User: How does a nanobody grip a mostly helical surface where alanines and a few larger hydrophobic side chains lie among charged residues? My target is a bacterial DUF1330 domain-containing protein.

Target sequence: MAVFIVSRVDIAEPERMVEYMRAAPATVEAFGGRYVVRTGNIEVIEGTATCDRMVVLEFPTREQALAWYHSELYRPLRDLRWQVAKASILLLDASAVPAS

Starting nanobody: QVQLVESGGGMVQPGGSLRLSCAASGFTVSDQAMAWVRRAPGKGPEWVSTIEPKSGSTYYADSVKGRFTISRDNAKNTLYLQMNSLKPEDTALYYCARLAQYREGGRLIGELYWGQGTQVTVSS

Predicted complex (target, then binder):
Amino acid sequence: MAVFIVSRVDIAEPERMVEYMRAAPATVEAFGGRYVVRTGNIEVIEGTATCDRMVVLEFPTREQALAWYHSELYRPLRDLRWQVAKASILLLDASAVPAS
Amino acid sequence: QVQLVESGGGMVQPGGSLRLSCAASGFTVSDQAMAWVRRAPGKGPEWVSTIEPKSGSTYYADSVKGRFTISRDNAKNTLYLQMNSLKPEDTALYYCARLAQYREGGRLIGELYWGQGTQVTVSS
């Protein structure tokens, strides 16, 4: 059952954030994940919430997604992201839509 | 200087077993995250398994859980994939992959390296 990691990111230090953005994809791939959305082109259709960048990752399972997030491999990049950006990160379970 | 050489592939009947090896040079296998990735004919890459450097924690794709085991031998600087109960859908070119993380000029660098692959064919 696929799950998604949805990140809303506000970037405080753009030059250092580039370092993160270049190195992070390999860590996602090492745990069987992939990028579904990775964009800074965000238009508000309704409401006032926005952010500098959105990322959506797909993992085959919840276990793999959390393993990636807490891994020794990702940790230095997670630490860097904490220094240079503010993120809101959600894990979404892509379960079937209930009937009715 | 960094080299990954896969071996141990071949033809095997369904239900059979193979052990893949990945001989590494230019780095120590226990210092880096290592993975197996496969590419079936006409398909894109599919992640199979990962082993973390320090903890040695292992992770598997659902399609291979309970059948495949990733391991390493630090004395031989070699990564292994033990494949049991093989199925026709396991037919693919199997690659050993290394994810390097290091600092260069104070910047954190992440790089993915892989070898040429070893063919596994499962058929009657």

Expert: It has to cover the nonpolar patches closely while leaving polar groups with water or a partner. All structures and binding effects discussed here come from computation rather than measurement. Numbering runs sequentially along each chain, without an antibody scheme. Each mutant is compared with the template, meaning the best design so far.

User: Should L108N go into the affinity-maturation round?

Expert: No; it is predicted to undermine binding. In the binder's CDR3 loop, Leu108 rests against target Glu19, Pro76 and Leu77, and its backbone hydrogen-bonds to Glu19. The mutant has no reliable pose, perhaps because a polar amide suits that largely greasy patch poorly.

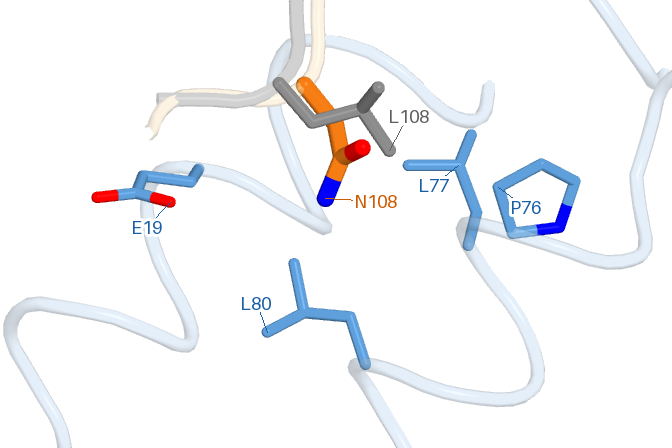
L108N beside target Glu19, Pro76, Leu77 and Leu80, with the old side chain gray, the new one orange and target residues blue. Here and below, any dashes link polar atoms that lie close in one sampled model; some don't hold up in repeat predictions, and the text doesn't count them.

User: Is complex formation favoured or disfavoured by E52T?

Expert: Disfavoured, in the prediction. Glu52 in CDR2 lies against target Phe31, Ser71 and Glu72 and hydrogen-bonds to the backbone of Glu72 and Leu73. Threonine may be too short to make those bonds, though the mutant's placement is uncertain.

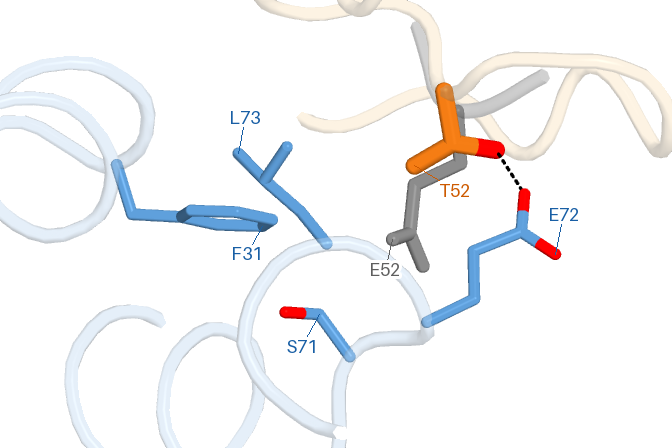
E52T with target Phe31, Ser71, Glu72 and Leu73.

User: Is L112M an upgrade?

Expert: Yes, a predicted upgrade, and it joins the template. Leu112 in CDR3 only grazes target Ala26 and Glu29, whereas methionine settles onto Ala26. Its flexible, unbranched chain probably follows the helix surface more easily.

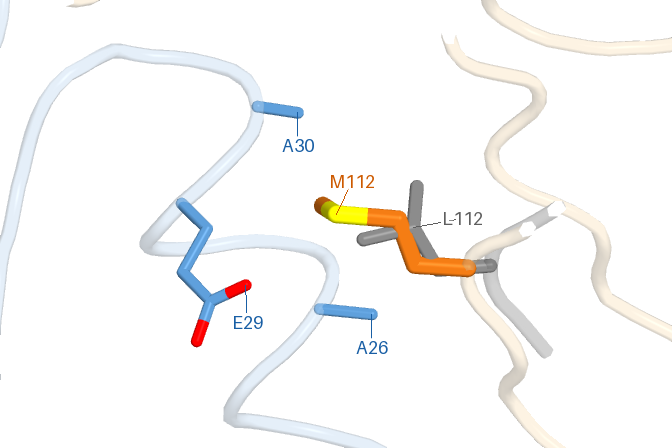
L112M with target Ala26, Glu29 and Ala30.

User: Does the L99A mutant outperform the template at binding?

Expert: Yes, by a wide computed margin, so it becomes the template. Leu99 in CDR3 touches target Ala26, Ala30 and Leu73; alanine keeps only Leu73. However, binder Thr50 now reaches target Phe31, and binder Met112 reaches Ala30. Binder Leu108 gains Ala23 while giving up Pro76 and its hydrogen bond to Glu19. Removing bulk seems to let the surrounding residues seat better.

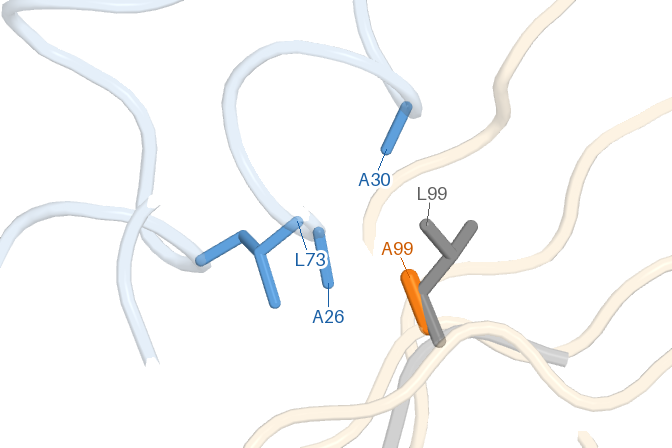
L99A with target Ala26, Ala30 and Leu73.

User: Would G110Q hurt how this binder sticks to the target?

Expert: Yes, it's predicted to hurt badly. Gly110 in CDR3 skims target Arg22, Ala23 and Ala26. Glutamine contacts Ala23, and the loop gains contacts with Glu19, but binder Leu108 loses Ala23 and binder Met112 loses Ala30. A long polar side chain may displace its neighbours here.

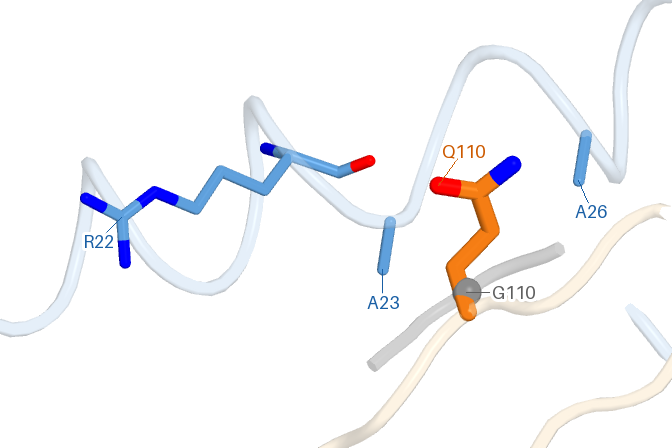
G110Q with target Arg22, Ala23 and Ala26.

User: Is binding impaired by Y59D?

Expert: Yes, severely, as modelled. Tyr59 in CDR2 leans on target Phe31 and Ala67, and no dependable complex emerges with aspartate. Replacing the ring with a small charged group probably leaves that hydrophobic patch poorly covered.

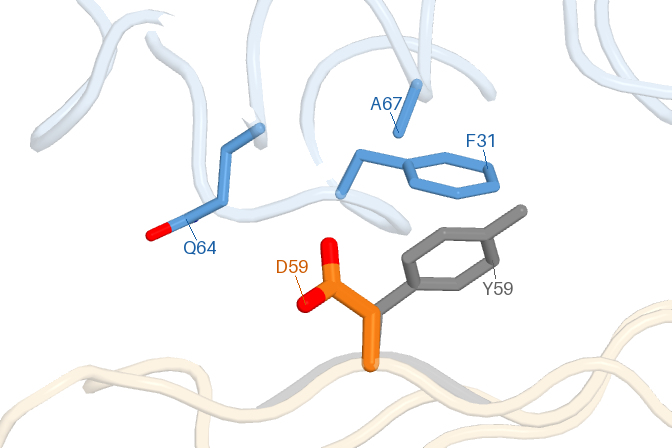
Y59D laid onto the template's pose, with target Phe31, Gln64 and Ala67.

User: Should E52V and G110W go into affinity maturation together?

Expert: No; the pair is predicted to undermine binding greatly, and its pose is unresolved. Valine cannot supply the side-chain hydrogen bonds of binder Glu52, while tryptophan adds considerable bulk near target Ala23. This mutant alone cannot apportion the blame.

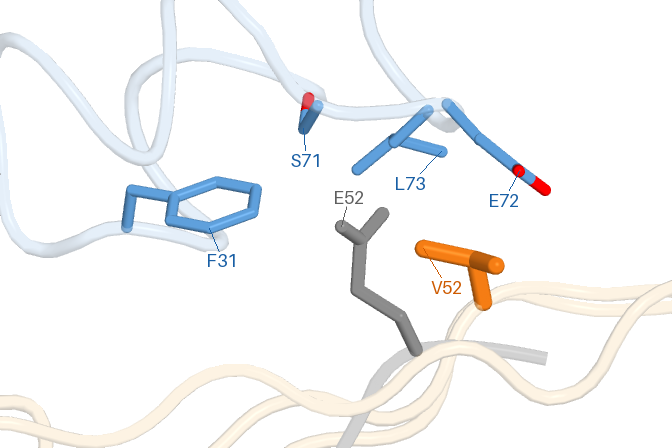
E52V with target Phe31, Ser71, Glu72 and Leu73.

User: Does E52P favour or disfavour complex formation?

Expert: It is expected to disfavour it strongly. No trustworthy pose remains. Proline lacks the carboxylate that engages the backbone of target Glu72 and Leu73, and its ring may also distort CDR2.

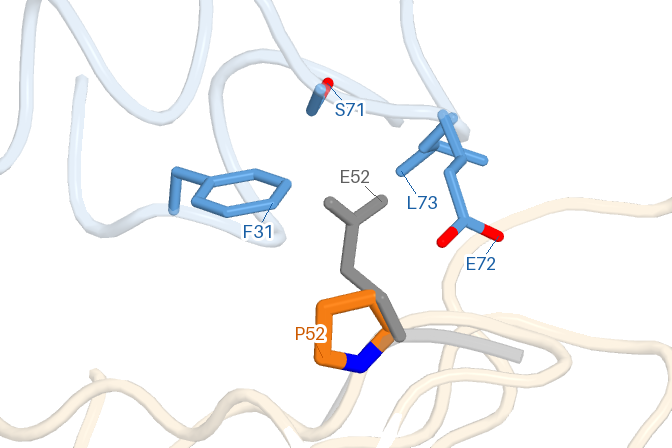
E52P laid onto the template's pose, with target Phe31, Ser71, Glu72 and Leu73.

User: Is L108F an upgrade?

Expert: No, a predicted downgrade. The template's Leu108 contacts target Glu19, Ala23 and Leu77. Phenylalanine trades Ala23 for Pro76 and Leu80 and gains a backbone hydrogen bond to Glu19, but binder Arg103 loses its salt bridge to Glu19. The ring may shift the loop at a cost that its wider reach doesn't repay.

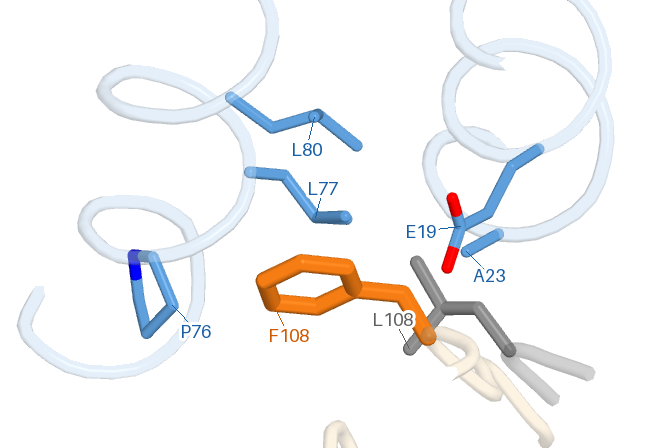
L108F with target Glu19, Ala23, Pro76, Leu77 and Leu80.

User: Does the mutant with G110A and M112F outperform the template?

Expert: No, they are predicted to perform alike, so the template stays. Ala110 meets target Ala23, and Phe112 covers target Ala26, Glu29 and Ala30 just as methionine does. Other CDR3 contacts come and go. Both substitutions may be tolerated, or their effects may cancel.

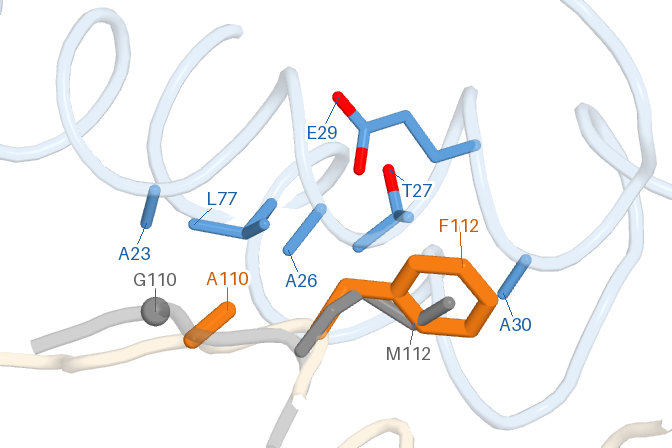
G110A and M112F with target Ala23, Ala26, Thr27, Glu29, Ala30 and Leu77.

User: Would E52S hurt how the binder sticks?

Expert: Yes, it's predicted to hurt a great deal. The mutant cannot be placed with confidence. Serine can form hydrogen bonds, but probably falls short of the target backbone that glutamate reaches.

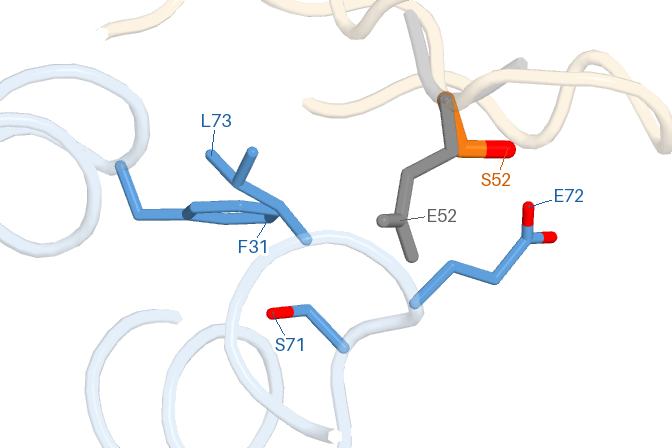
E52S laid onto the template's pose, with target Phe31, Ser71, Glu72 and Leu73.

User: Is binding impaired by E52N?

Expert: Yes, predicted binding is heavily impaired, with no settled pose. Asparagine removes the like-charge pairing with target Glu72, but is shorter than glutamate. The backbone hydrogen bonds apparently matter more than any repulsion.

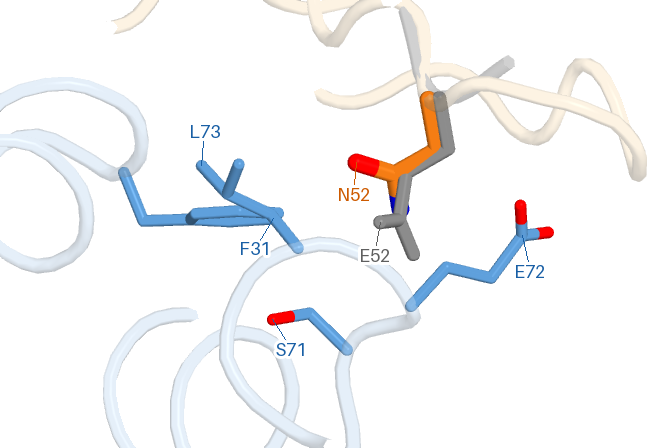
E52N laid onto the template's pose, with target Phe31, Ser71, Glu72 and Leu73.

User: Should A33G with T50R go into the maturation round?

Expert: No; computed binding falls sharply. Ala33 in CDR1 touches target Leu73, while Thr50 in CDR2 contacts target Phe31 and hydrogen-bonds to the Ala30 backbone. Glycine removes a methyl group and arginine may crowd the interface, but the pose is uncertain and neither substitution is isolated.

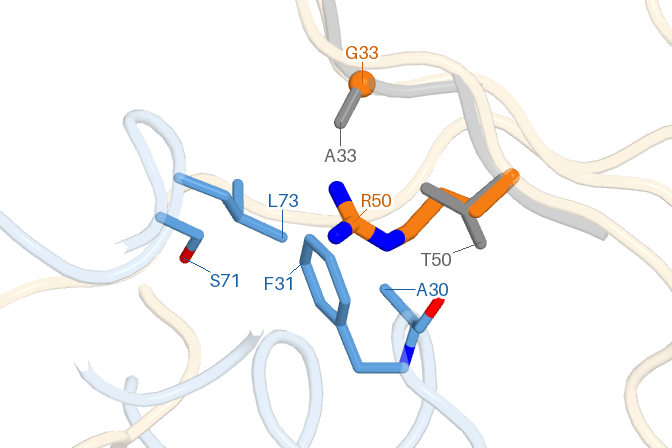
A33G and T50R laid onto the template's pose, with target Ala30, Phe31, Ser71 and Leu73.

User: Is complex formation favoured or disfavoured by M112E?

Expert: Strongly disfavoured, as modelled. Binder Met112 lies across target Ala26, Glu29 and Ala30. Glutamate yields no convincing complex, plausibly because it brings a negative charge against two alanines and another acid.

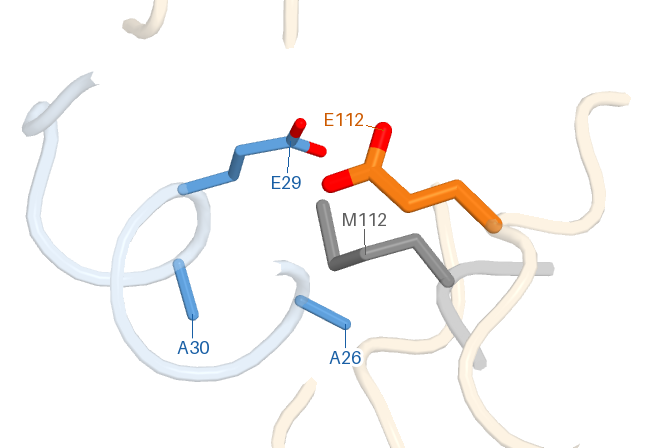
M112E with target Ala26, Glu29 and Ala30.

User: Is G110W on its own an upgrade?

Expert: No, a large predicted downgrade. Where glycine makes little contact, tryptophan spans target Ala23, Thr27, Leu73, Pro76 and Leu77 and hydrogen-bonds to the Leu73 backbone. Yet binder Gln101 loses its own bond to that backbone and its Leu77 contact, and binder Thr50 leaves Phe31. The ring seems to win space at its neighbours' expense.

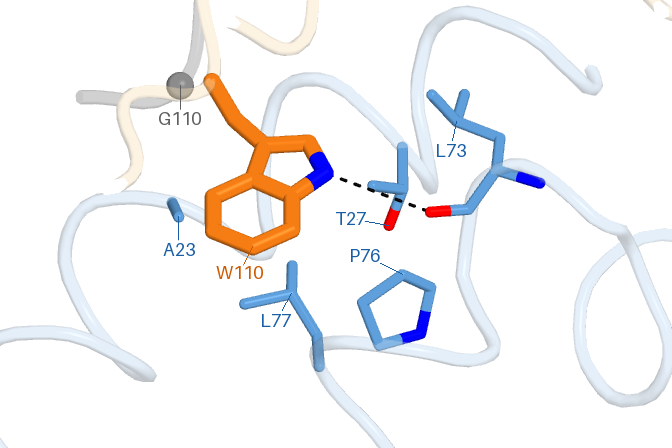
G110W with target Ala23, Thr27, Leu73, Pro76 and Leu77.

User: Does the R107L mutant outperform the template at binding?

Expert: No, it is expected to underperform badly. Arg107 in CDR3 sits near the like charge of target Arg22. Leucine makes no lasting contact, and binder Met112 loses target Ala26. These contacts don't explain so large a drop.

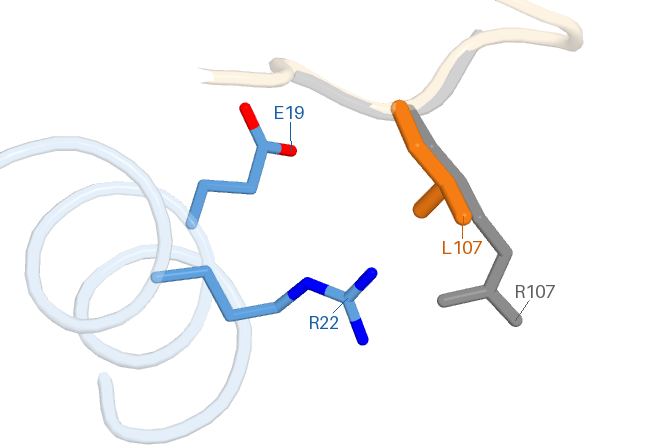
R107L with target Glu19 and Arg22.

User: Would A99M hurt the binder's grip?

Expert: Yes, it's predicted to hurt severely. Methionine keeps target Leu73 and adds Ala30, but binder Gln101 loses Leu77. Binder Leu108 leaves Ala23 and regains Pro76 and its Glu19 hydrogen bond. This resembles the arrangement with Leu99, again suggesting that bulk here interferes with seating.

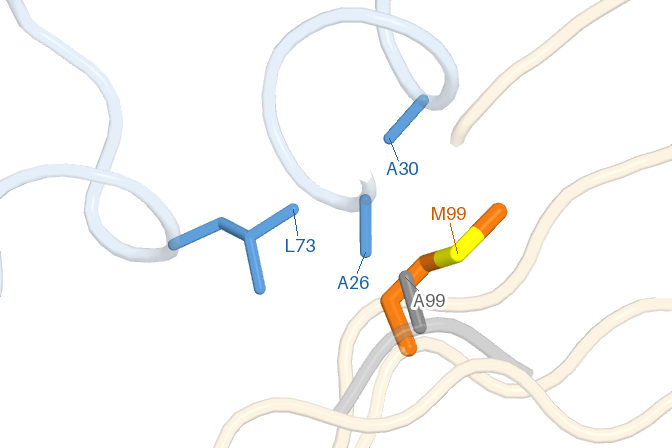
A99M with target Ala26, Ala30 and Leu73.

User: Is binding impaired by E52Y with S55H?

Expert: Yes, greatly, in the prediction, and no clear pose survives. Ser55 in CDR2 hydrogen-bonds to target Glu72, next to the bonds made by binder Glu52. Either ring could disrupt this compact polar network.

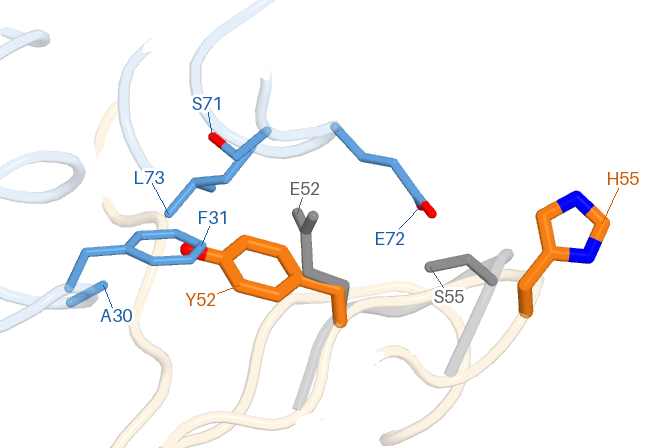
E52Y and S55H laid onto the template's pose, with target Ala30, Phe31, Ser71, Glu72 and Leu73.

User: Should P53A with G110V go into the maturation round?

Expert: Yes; the pair is predicted to boost binding, and both enter the template. Position 53 in CDR2 only brushes target Glu72 as either residue. Val110 fits against target Ala23, Ala26 and Thr27, while neighbouring CDR3 contacts rearrange. Compact, nonpolar valine plausibly fills space that glycine leaves empty, but Ala53 could also help through loop shape, so the credit stays with the pair.

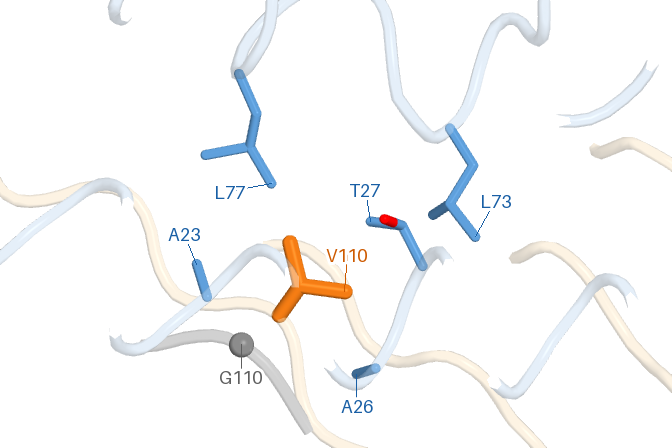
G110V with target Ala23, Ala26, Thr27, Leu73 and Leu77.

User: Which design ranks highest, and what does this target want?

Expert: The design carrying P53A, L99A, G110V and L112M, which is predicted to bind far better than the start.

Its sequence: QVQLVESGGGMVQPGGSLRLSCAASGFTVSDQAMAWVRRAPGKGPEWVSTIEAKSGSTYYADSVKGRFTISRDNAKNTLYLQMNSLKPEDTALYYCARAAQYREGGRLIVEMYWGQGTQVTVSS

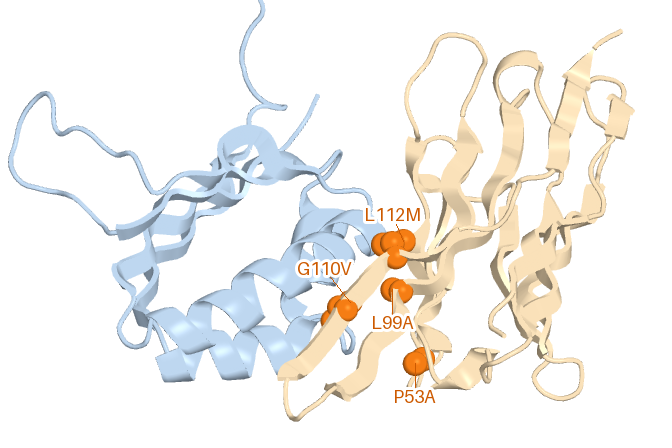
The final complex, with the target pale blue, the binder pale orange and side chains that differ from the start as orange spheres.

The predictions favour a polar anchor on the target's Glu72 and Leu73 loop, with glutamate at binder position 52 and Ser55 alongside. Binder Tyr59 covers target Phe31 and Ala67, while binder Trp47 and Thr50 hydrogen-bond to the target's Ala30 backbone.

In CDR3, they favour nonpolar side chains of the right size: small alanine at 99, leucine at 108, compact valine at 110 (seen only with Ala53) and flexible methionine at 112. They also favour keeping Arg107, for unclear reasons.

They argue against replacing Glu52, placing acids at 59 or 112, using asparagine or phenylalanine at 108, and putting long or bulky side chains at 99 or 110. On this surface, a residue's extra contacts seem to count for less than how well the whole loop sits.